The target is the 5'-nucleotidase SurE from Treponema.

Target sequence: MRILLTNDDGYQAAGIRALHAALKAAPEGYGVTVVAPDRDRSAVSHGITTLEPVTVKEVEPGIWSCSGTPVDCVNRALRQVCVGTPPDVVVSGINEGENLGTDIVFSGTVAAARQAVMYGIAGIAASLLPVSDFGTGCRFQALARFVARHVRALAALSSEDVLVNINARSAQAYARACYARVARRIYEERGAVRQAGLAHVFEYQGGAAHTGAVQDSDWAVVMRGDIAITLVYAQPVSMPPVLPLPDFAF

Starting minibinder sequence: METYATLLYEGKELKNVEFLRVAELDVDDPDVDDDDPDDFKIYAVFKDKDGNYYYLARDGNLKKLEQQ

The predicted pose of the binder on its target:
Amino acid sequence: MRILLTNDDGYQAAGIRALHAALKAAPEGYGVTVVAPDRDRSAVSHGITTLEPVTVKEVEPGIWSCSGTPVDCVNRALRQVCVGTPPDVVVSGINEGENLGTDIVFSGTVAAARQAVMYGIAGIAASLLPVSDFGTGCRFQALARFVARHVRALAALSSEDVLVNINARSAQAYARACYARVARRIYEERGAVRQAGLAHVFEYQGGAAHTGAVQDSDWAVVMRGDIAITLVYAQPVSMPPVLPLPDFAF
Amino acid sequence: METYATLLYEGKELKNVEFLRVAELDVDDPDVDDDDPDDFKIYAVFKDKDGNYYYLARDGNLKKLEQQ
Repeated sequence: MRILLTNDDGYQAAGIRALHAALKAAPEGYGVTVVAPDRDRSAVSHGITTLEPVTVKEVEPGIWSCSGTPVDCVNRALRQVCVGTPPDVVVSGINEGENLGTDIVFSGTVAAARQAVMYGIAGIAASLLPVSDFGTGCRFQALARFVARHVRALAALSSEDVLVNINARSAQAYARACYARVARRIYEERGAVRQAGLAHVFEYQGGAAHTGAVQDSDWAVVMRGDIAITLVYAQPVSMPPVLPLPDFAF
Repeated sequence: METYATLLYEGKELKNVEFLRVAELDVDDPDVDDDDPDDFKIYAVFKDKDGNYYYLARDGNLKKLEQQ
């Protein structure tokens, strides 16, 4: 099995290094290639670079830096770095910070997995909520071992329309993994608005997140200390209409 | 950033509980294997608007904490 690793934190980030090490140590002998951003690309969603060149550079054997977004990394890997040896799965992570519930929309971590699925390759995203028993930092090793141990089974949950999104609270060990639904999260910004001539200026001063938790939501599963596994459509889907169209004038 | 949620307490939704921290707690949780050195009693702690404290048990339900 050939594995493409990427992320949005950058190729030197602790989360992708922990996952890379765990996959290389696996007895299955996976072929692992890293193509990841040259710096932190947080909150870029499914962004692609079209107005300037994207540069990839092999910085270590099998480890490439990319000047673009996480999605650019996937595209450069599939079209250039791995063209003769295409990956069977793209694994994006482990992200420092959760990517669950509504937040999936904004995640470059998830976007890389989505891009893979849209090209017919299994896509897995993994993220770590940094709230831990010691109040600081992320402990990536336990989740990295879980993903590396089960990467074939996790890849099998991905289909041509479905990515696998994995979240966990930072922990030394996990007792179980559970299927989870996407939580609905609502953000309330706090700040001041002022007018300066023709400009309307907003100064952000914090905020609050509100999660409607169902017991099987990704947020609730993570917050109780379990690994949340969420199957997410890679692309928007249409809903069947339930109301007749109004009479429109033309 | 402050974090609020709706979670189950005694079979009913408890709205607007505030997440405070993760802590090791000396509680009786039947879903924790006391013989497993990697199965810690570490829980997310929440507070309601009335000042009551809760932990999120391994079964996904809030349980009330005795206040010292």

All structures and binding effects described here are computed, not measured.

Trial 1 makes the replacement p.Gly60Ile in the binder's fifth strand, where glycine only grazes the target's Gln215 and Arg224. With isoleucine in place, predicted binding falls sharply. No reliable bound arrangement emerges, perhaps because a branched side chain needs room or backbone geometry that this site cannot offer. The starting sequence remains the working design.

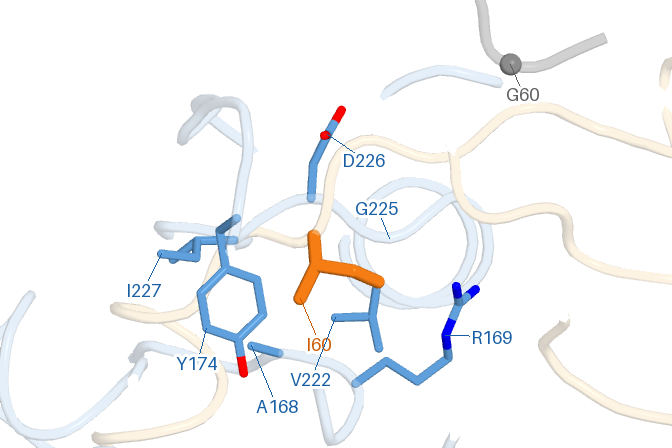
The p.Gly60Ile site near target Arg169, Tyr174 and Val222, with the old side chain gray, the new one orange and target residues blue. Throughout, dashed lines are the polar contacts of just the one model drawn; the text counts only contacts that most of the models share.

Trial 2 tests p.Leu8Phe/p.Asp38Phe. Leu8, in the first strand, rests against target Gln215, while the loop residue Asp38 brushes target Ala173. The model suggests that the pair leaves affinity far lower than before. The binder cannot be placed with confidence. Either ring may be too bulky, but their effects are inseparable here, and neither is kept.

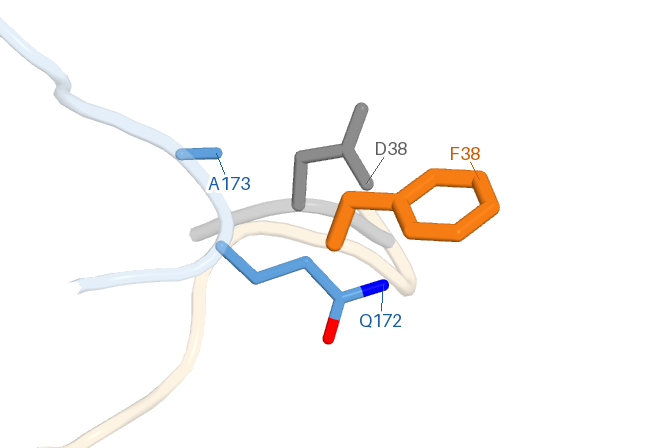
The p.Asp38Phe replacement beside target Gln172 and Ala173.

Trial 3 introduces p.Ala5Ser in the first strand, where alanine's methyl group lies against Trp219 on a target helix. Computed affinity turns out much lower, and the complex is no longer well defined. Serine adds only a hydroxyl, so a likely cost is burying a polar group against the aromatic ring without a hydrogen-bond partner. Ala5 stays.

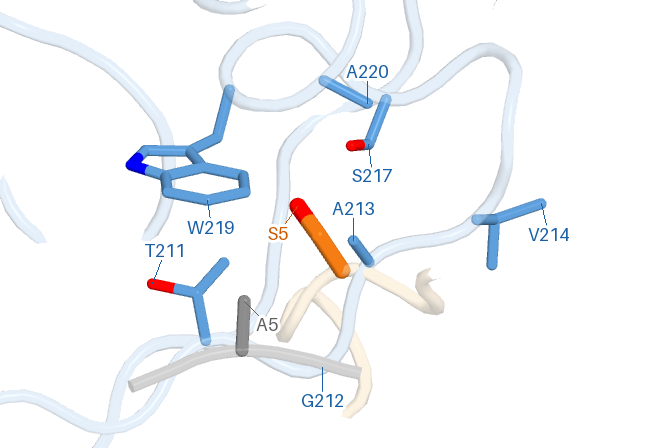
The p.Ala5Ser replacement among target Thr211, Ala213 and Trp219.

Trial 4 applies p.Tyr43Ala to a third-strand residue that has only glancing contact with target Arg169. With alanine there, modelled binding drops. The faint contact persists, so the interface does not explain the loss; the tyrosine may instead support the binder's own fold. The replacement is discarded.

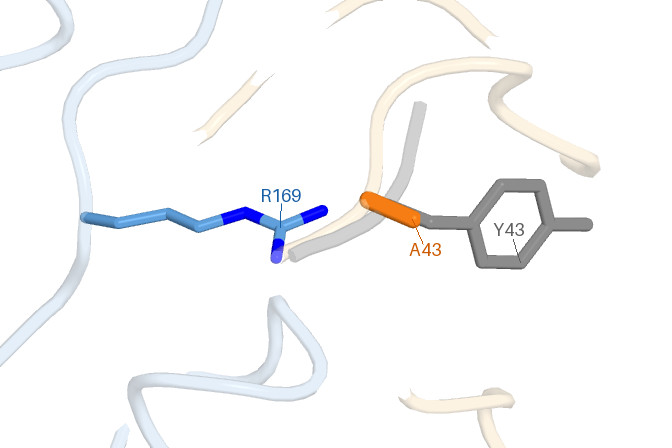
The p.Tyr43Ala replacement next to target Arg169.

Trial 5 combines p.Phe19Met/p.Arg58Trp. Phe19, in the second strand, sits against target Val131 and Met223, and the loop residue Arg58 hydrogen-bonds through its backbone to target Arg176. The prediction puts affinity far below that of the working design, with no dependable binding geometry. Losing a flat hydrophobic ring or crowding the loop could each be responsible. Both original residues stay.

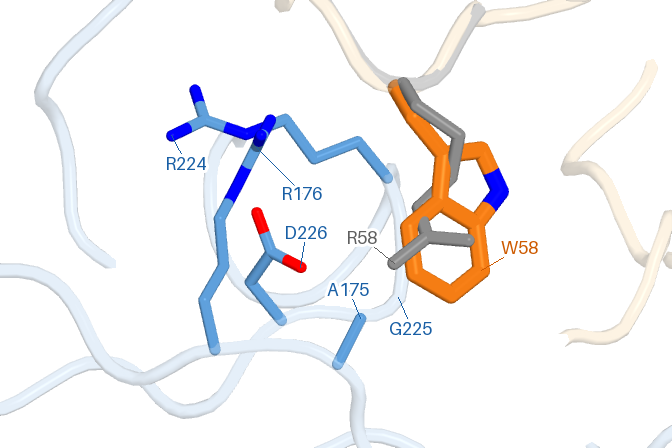
The p.Arg58Trp replacement near target Arg176, Arg224 and Asp226.

Trial 6 makes p.Phe40Asn/p.Gly60Gln. Phe40 leans from a binder loop onto target Gln172, and Gly60 lies just within reach of target Gln215 and Arg224. Expected affinity comes out much lower, and the binder's placement is uncertain. As in trial 1, a side chain at position 60 may be hard to accommodate, although removing the Phe40 ring could matter too. The pair is dropped.

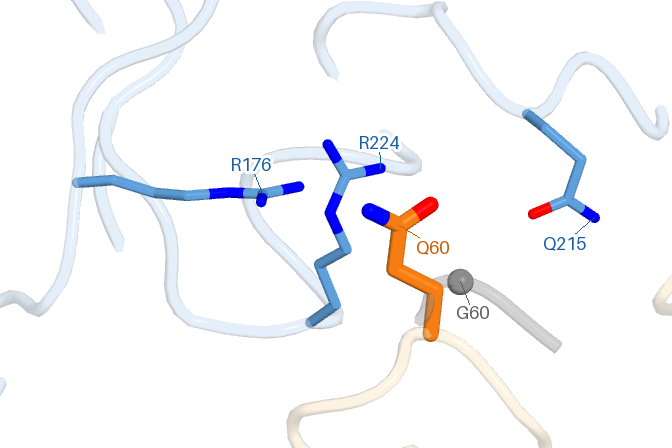
The p.Gly60Gln replacement with target Arg176, Gln215 and Arg224.

Trial 7 tests p.Ala44Pro/p.Leu56Phe. Ala44, in the third strand, skims target Arg169 and Met223, while Leu56, in the fourth, nestles against target Met223 and Arg224. With both in place, predicted binding falls steeply, leaving no trustworthy contacts to inspect. Proline lacks the amide hydrogen used in strand pairing, and phenylalanine may overfill the space beside the target helix. Either could be the cause, and neither is retained.

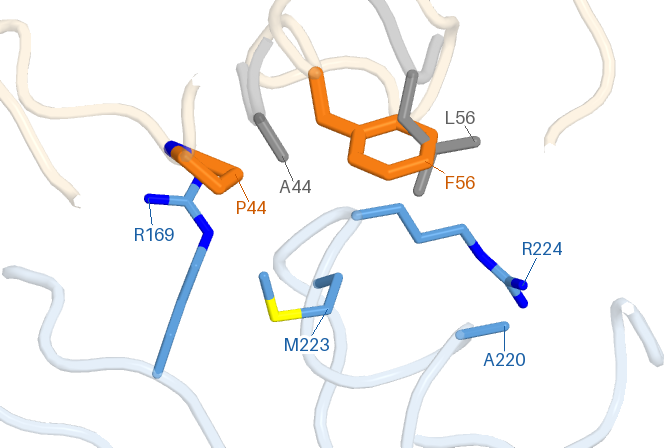
The p.Ala44Pro/p.Leu56Phe replacements near target Arg169, Met223 and Arg224.

Trial 8 uses p.Phe19Ile alone, changing the ring that meets target Val131 and Met223. The model indicates that this leaves affinity much weaker, and it finds no convincing complex. Isoleucine is also hydrophobic, so the position probably depends on phenylalanine's shape and reach, a reading compatible with trial 5. Phe19 stays.

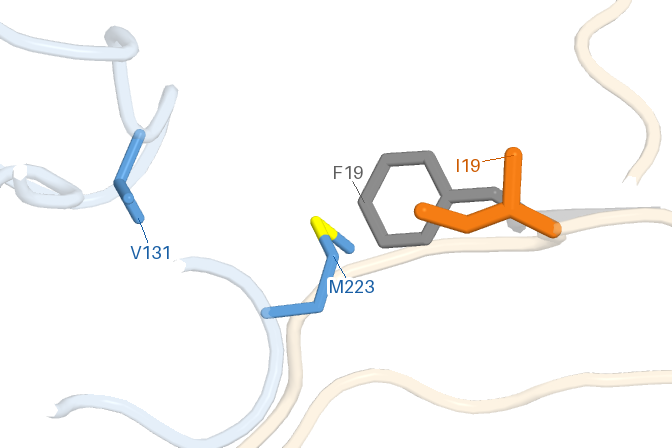
The p.Phe19Ile replacement beside target Val131 and Met223.

Trial 9 makes p.Asp38Met at the loop position that lightly touches target Ala173. Computed affinity proves far lower, with no settled position for the binder. So faint an original contact does not explain so large a loss. A sizeable hydrophobic side chain may disturb the loop, which would also fit trial 2. The working design is unchanged.

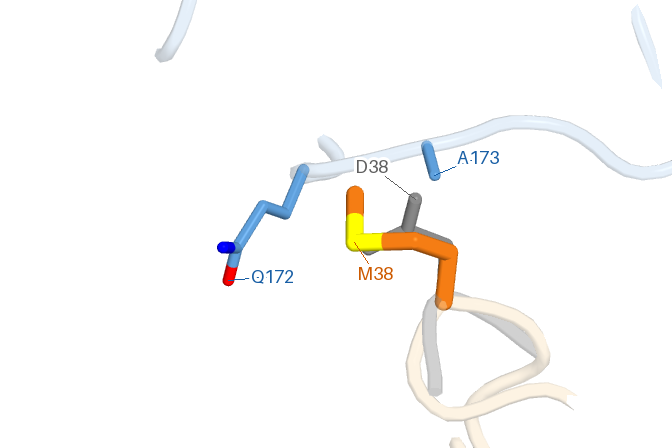
The p.Asp38Met replacement beside target Gln172 and Ala173.

Trial 10 introduces p.Val22Phe in the second strand, where valine contacts target Val131 and Arg169. With phenylalanine in place, predicted binding rises. The ring keeps those partners and also reaches target Leu129 and Met223, probably covering a largely hydrophobic patch that valine is too short to span. This variant becomes the working design.

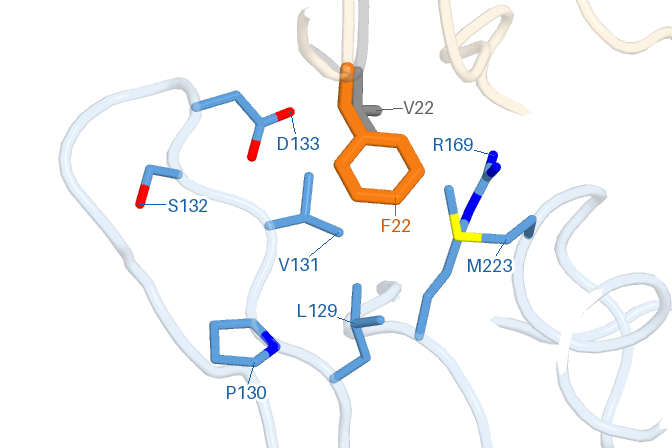
The p.Val22Phe replacement among target Leu129, Val131, Arg169 and Met223.

Trial 11 applies p.Asn16Gln to a second-strand residue in marginal contact with target His210. The model suggests that affinity stays about where it was. Glutamine carries the same amide on a longer arm and makes no lasting contact with the target, so this position seems to contribute little. The working design keeps Asn16.

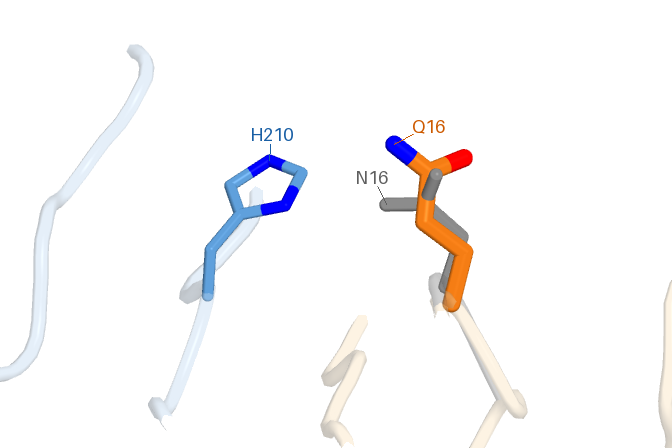
The p.Asn16Gln replacement near target His210.

Trial 12 combines p.Glu2Lys/p.Asp38Ala. Glu2, in the first strand, forms a salt bridge with target Arg190 and backbone hydrogen bonds with target Gly207 and Ala209. Asp38 now grazes target Gln172 and Ala173. Modelled affinity turns out higher.

Lys2 gives up the salt bridge but preserves the backbone pairing, and Ala38 has no steady partner. Binder Asp39 gains a salt bridge with target Arg139 and contact with Ala171. Binder Met1 reaches target Ala209, while binder Phe40 leaves target Gln172. A small residue at position 38 may let the loop settle in a way that methionine or phenylalanine does not, but neither replacement can be credited alone. Both enter the working design.

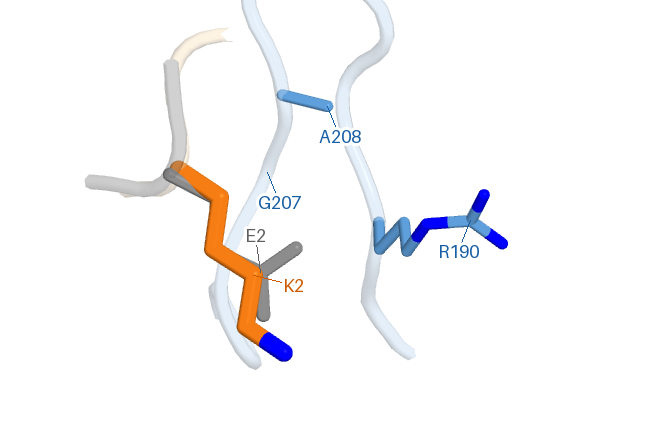
The p.Glu2Lys replacement with target Arg190, Gly207 and Ala208.

Trial 13 tests p.Ile42Lys in the third strand. In the working design, isoleucine lies against target Phe134, and its backbone hydrogen-bonds to target Arg169. With lysine there, expected binding stays roughly level. The backbone bond survives, but binder positions 42 and 24 both lose contact with Phe134, and binder Asp39 loses its salt bridge. These side-chain contacts may therefore add little. Ile42 is kept.

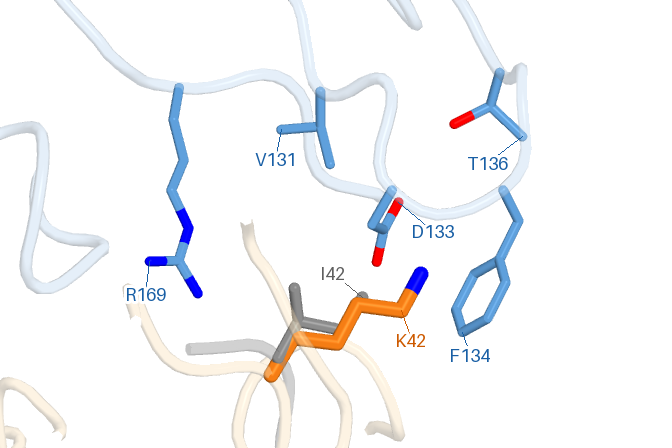
The p.Ile42Lys replacement near target Asp133, Phe134 and Arg169.

Trial 14 makes p.Thr6Tyr/p.Ile42Phe. Thr6 pairs its first-strand backbone with target Thr211 and Ala213, and Ile42 meets target Phe134 and Arg169. The calculation leaves affinity far lower than before and yields no reliable docking arrangement. Both changes swap a beta-branched residue, well suited to a strand, for a large ring, and either might crowd the nearby backbone bonds. Neither is carried forward.

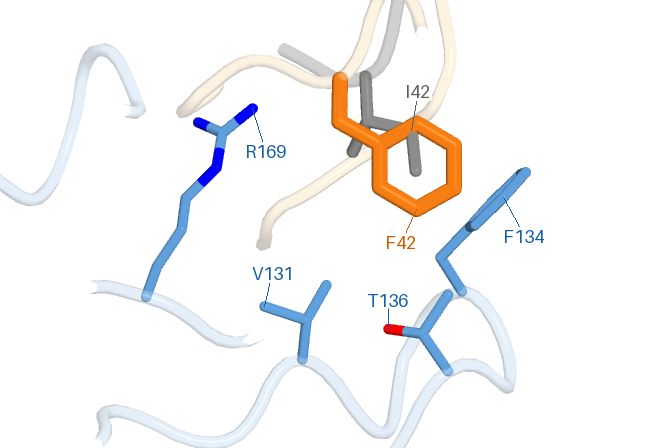
The p.Ile42Phe replacement near target Val131, Phe134 and Arg169.

Trial 15 introduces p.Glu24Lys, reversing the charge of a second-strand residue that rests on target Phe134. Predicted affinity comes out higher. Lysine lies against the same ring, and elsewhere a close approach between the positive charges of binder Arg58 and target Arg176 disappears. Lysine's long hydrocarbon stem and positive tip may suit an aromatic neighbour better than glutamate does, though the contacts do not settle the cause. Lys24 joins the working design.

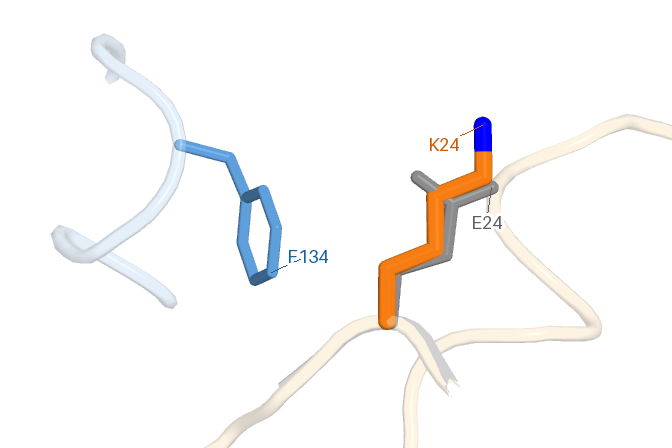
The p.Glu24Lys replacement beside target Phe134.

Trial 16 applies p.Ala44Leu to the third-strand alanine that skims target Arg169 and Met223. With leucine in place, computed binding drops sharply, and no clear bound structure emerges. Leucine can hydrogen-bond normally within a strand, so lack of room is the likelier problem. Together with trial 7, this suggests a site suited to a small residue with an ordinary backbone. Ala44 stays.

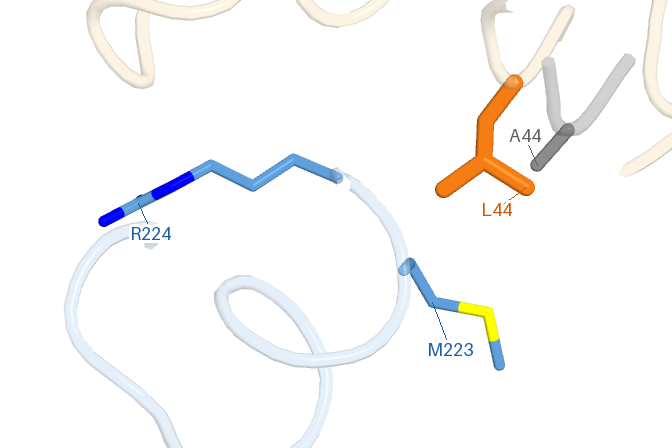
The p.Ala44Leu replacement beside target Met223 and Arg224.

The best design of the series is the variant from trial 15, carrying p.Glu2Lys/p.Val22Phe/p.Glu24Lys/p.Asp38Ala. It is predicted to bind far better than the starting sequence, and its interface is modelled with confidence.

Final sequence: MKTYATLLYEGKELKNVEFLRFAKLDVDDPDVDDDDPADFKIYAVFKDKDGNYYYLARDGNLKKLEQQ

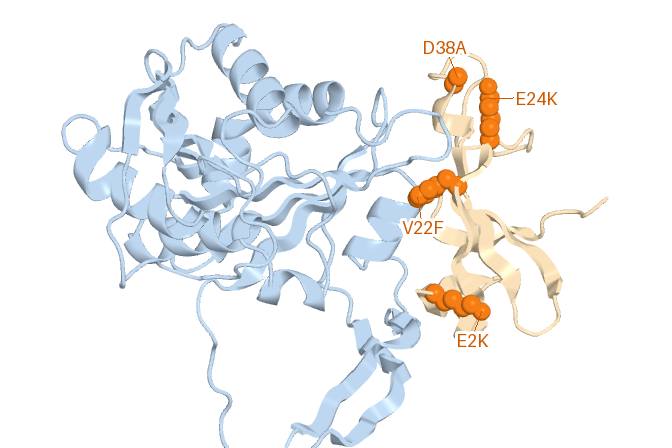
The whole final complex, with the target pale blue, the binder pale orange and side chains that differ from the start as orange spheres.

For this target, the predictions favor a binder whose first strand pairs with the target backbone at Gly207, Ala209 and Thr211. Binder positions 2 and 4 provide that pairing, and a salt bridge from position 2 appears dispensable. Nonpolar side chains cover the neighbouring target helix, with binder Ala5, Leu7 and Phe46 against Trp219, and binder Phe19, Phe22 and Leu56 against Met223. Phenylalanine is preferred to the branched alternatives tried at positions 19 and 22, and at 22 it extends the coverage to target Leu129.

Around this core, the predictions favor lysine at binder position 24 beside target Phe134, and alanine at 38 when accompanied by lysine at 2. Position 42 accepts isoleucine or lysine, both of which preserve the backbone bond to target Arg169. The binder's Gly60, Ala44 and Ala5 are best left small, and Tyr43 is worth keeping despite its slight contact. The changes to avoid, according to the models, are a hydroxyl at position 5, a large hydrophobic residue at 38, and added bulk at 44 or 60.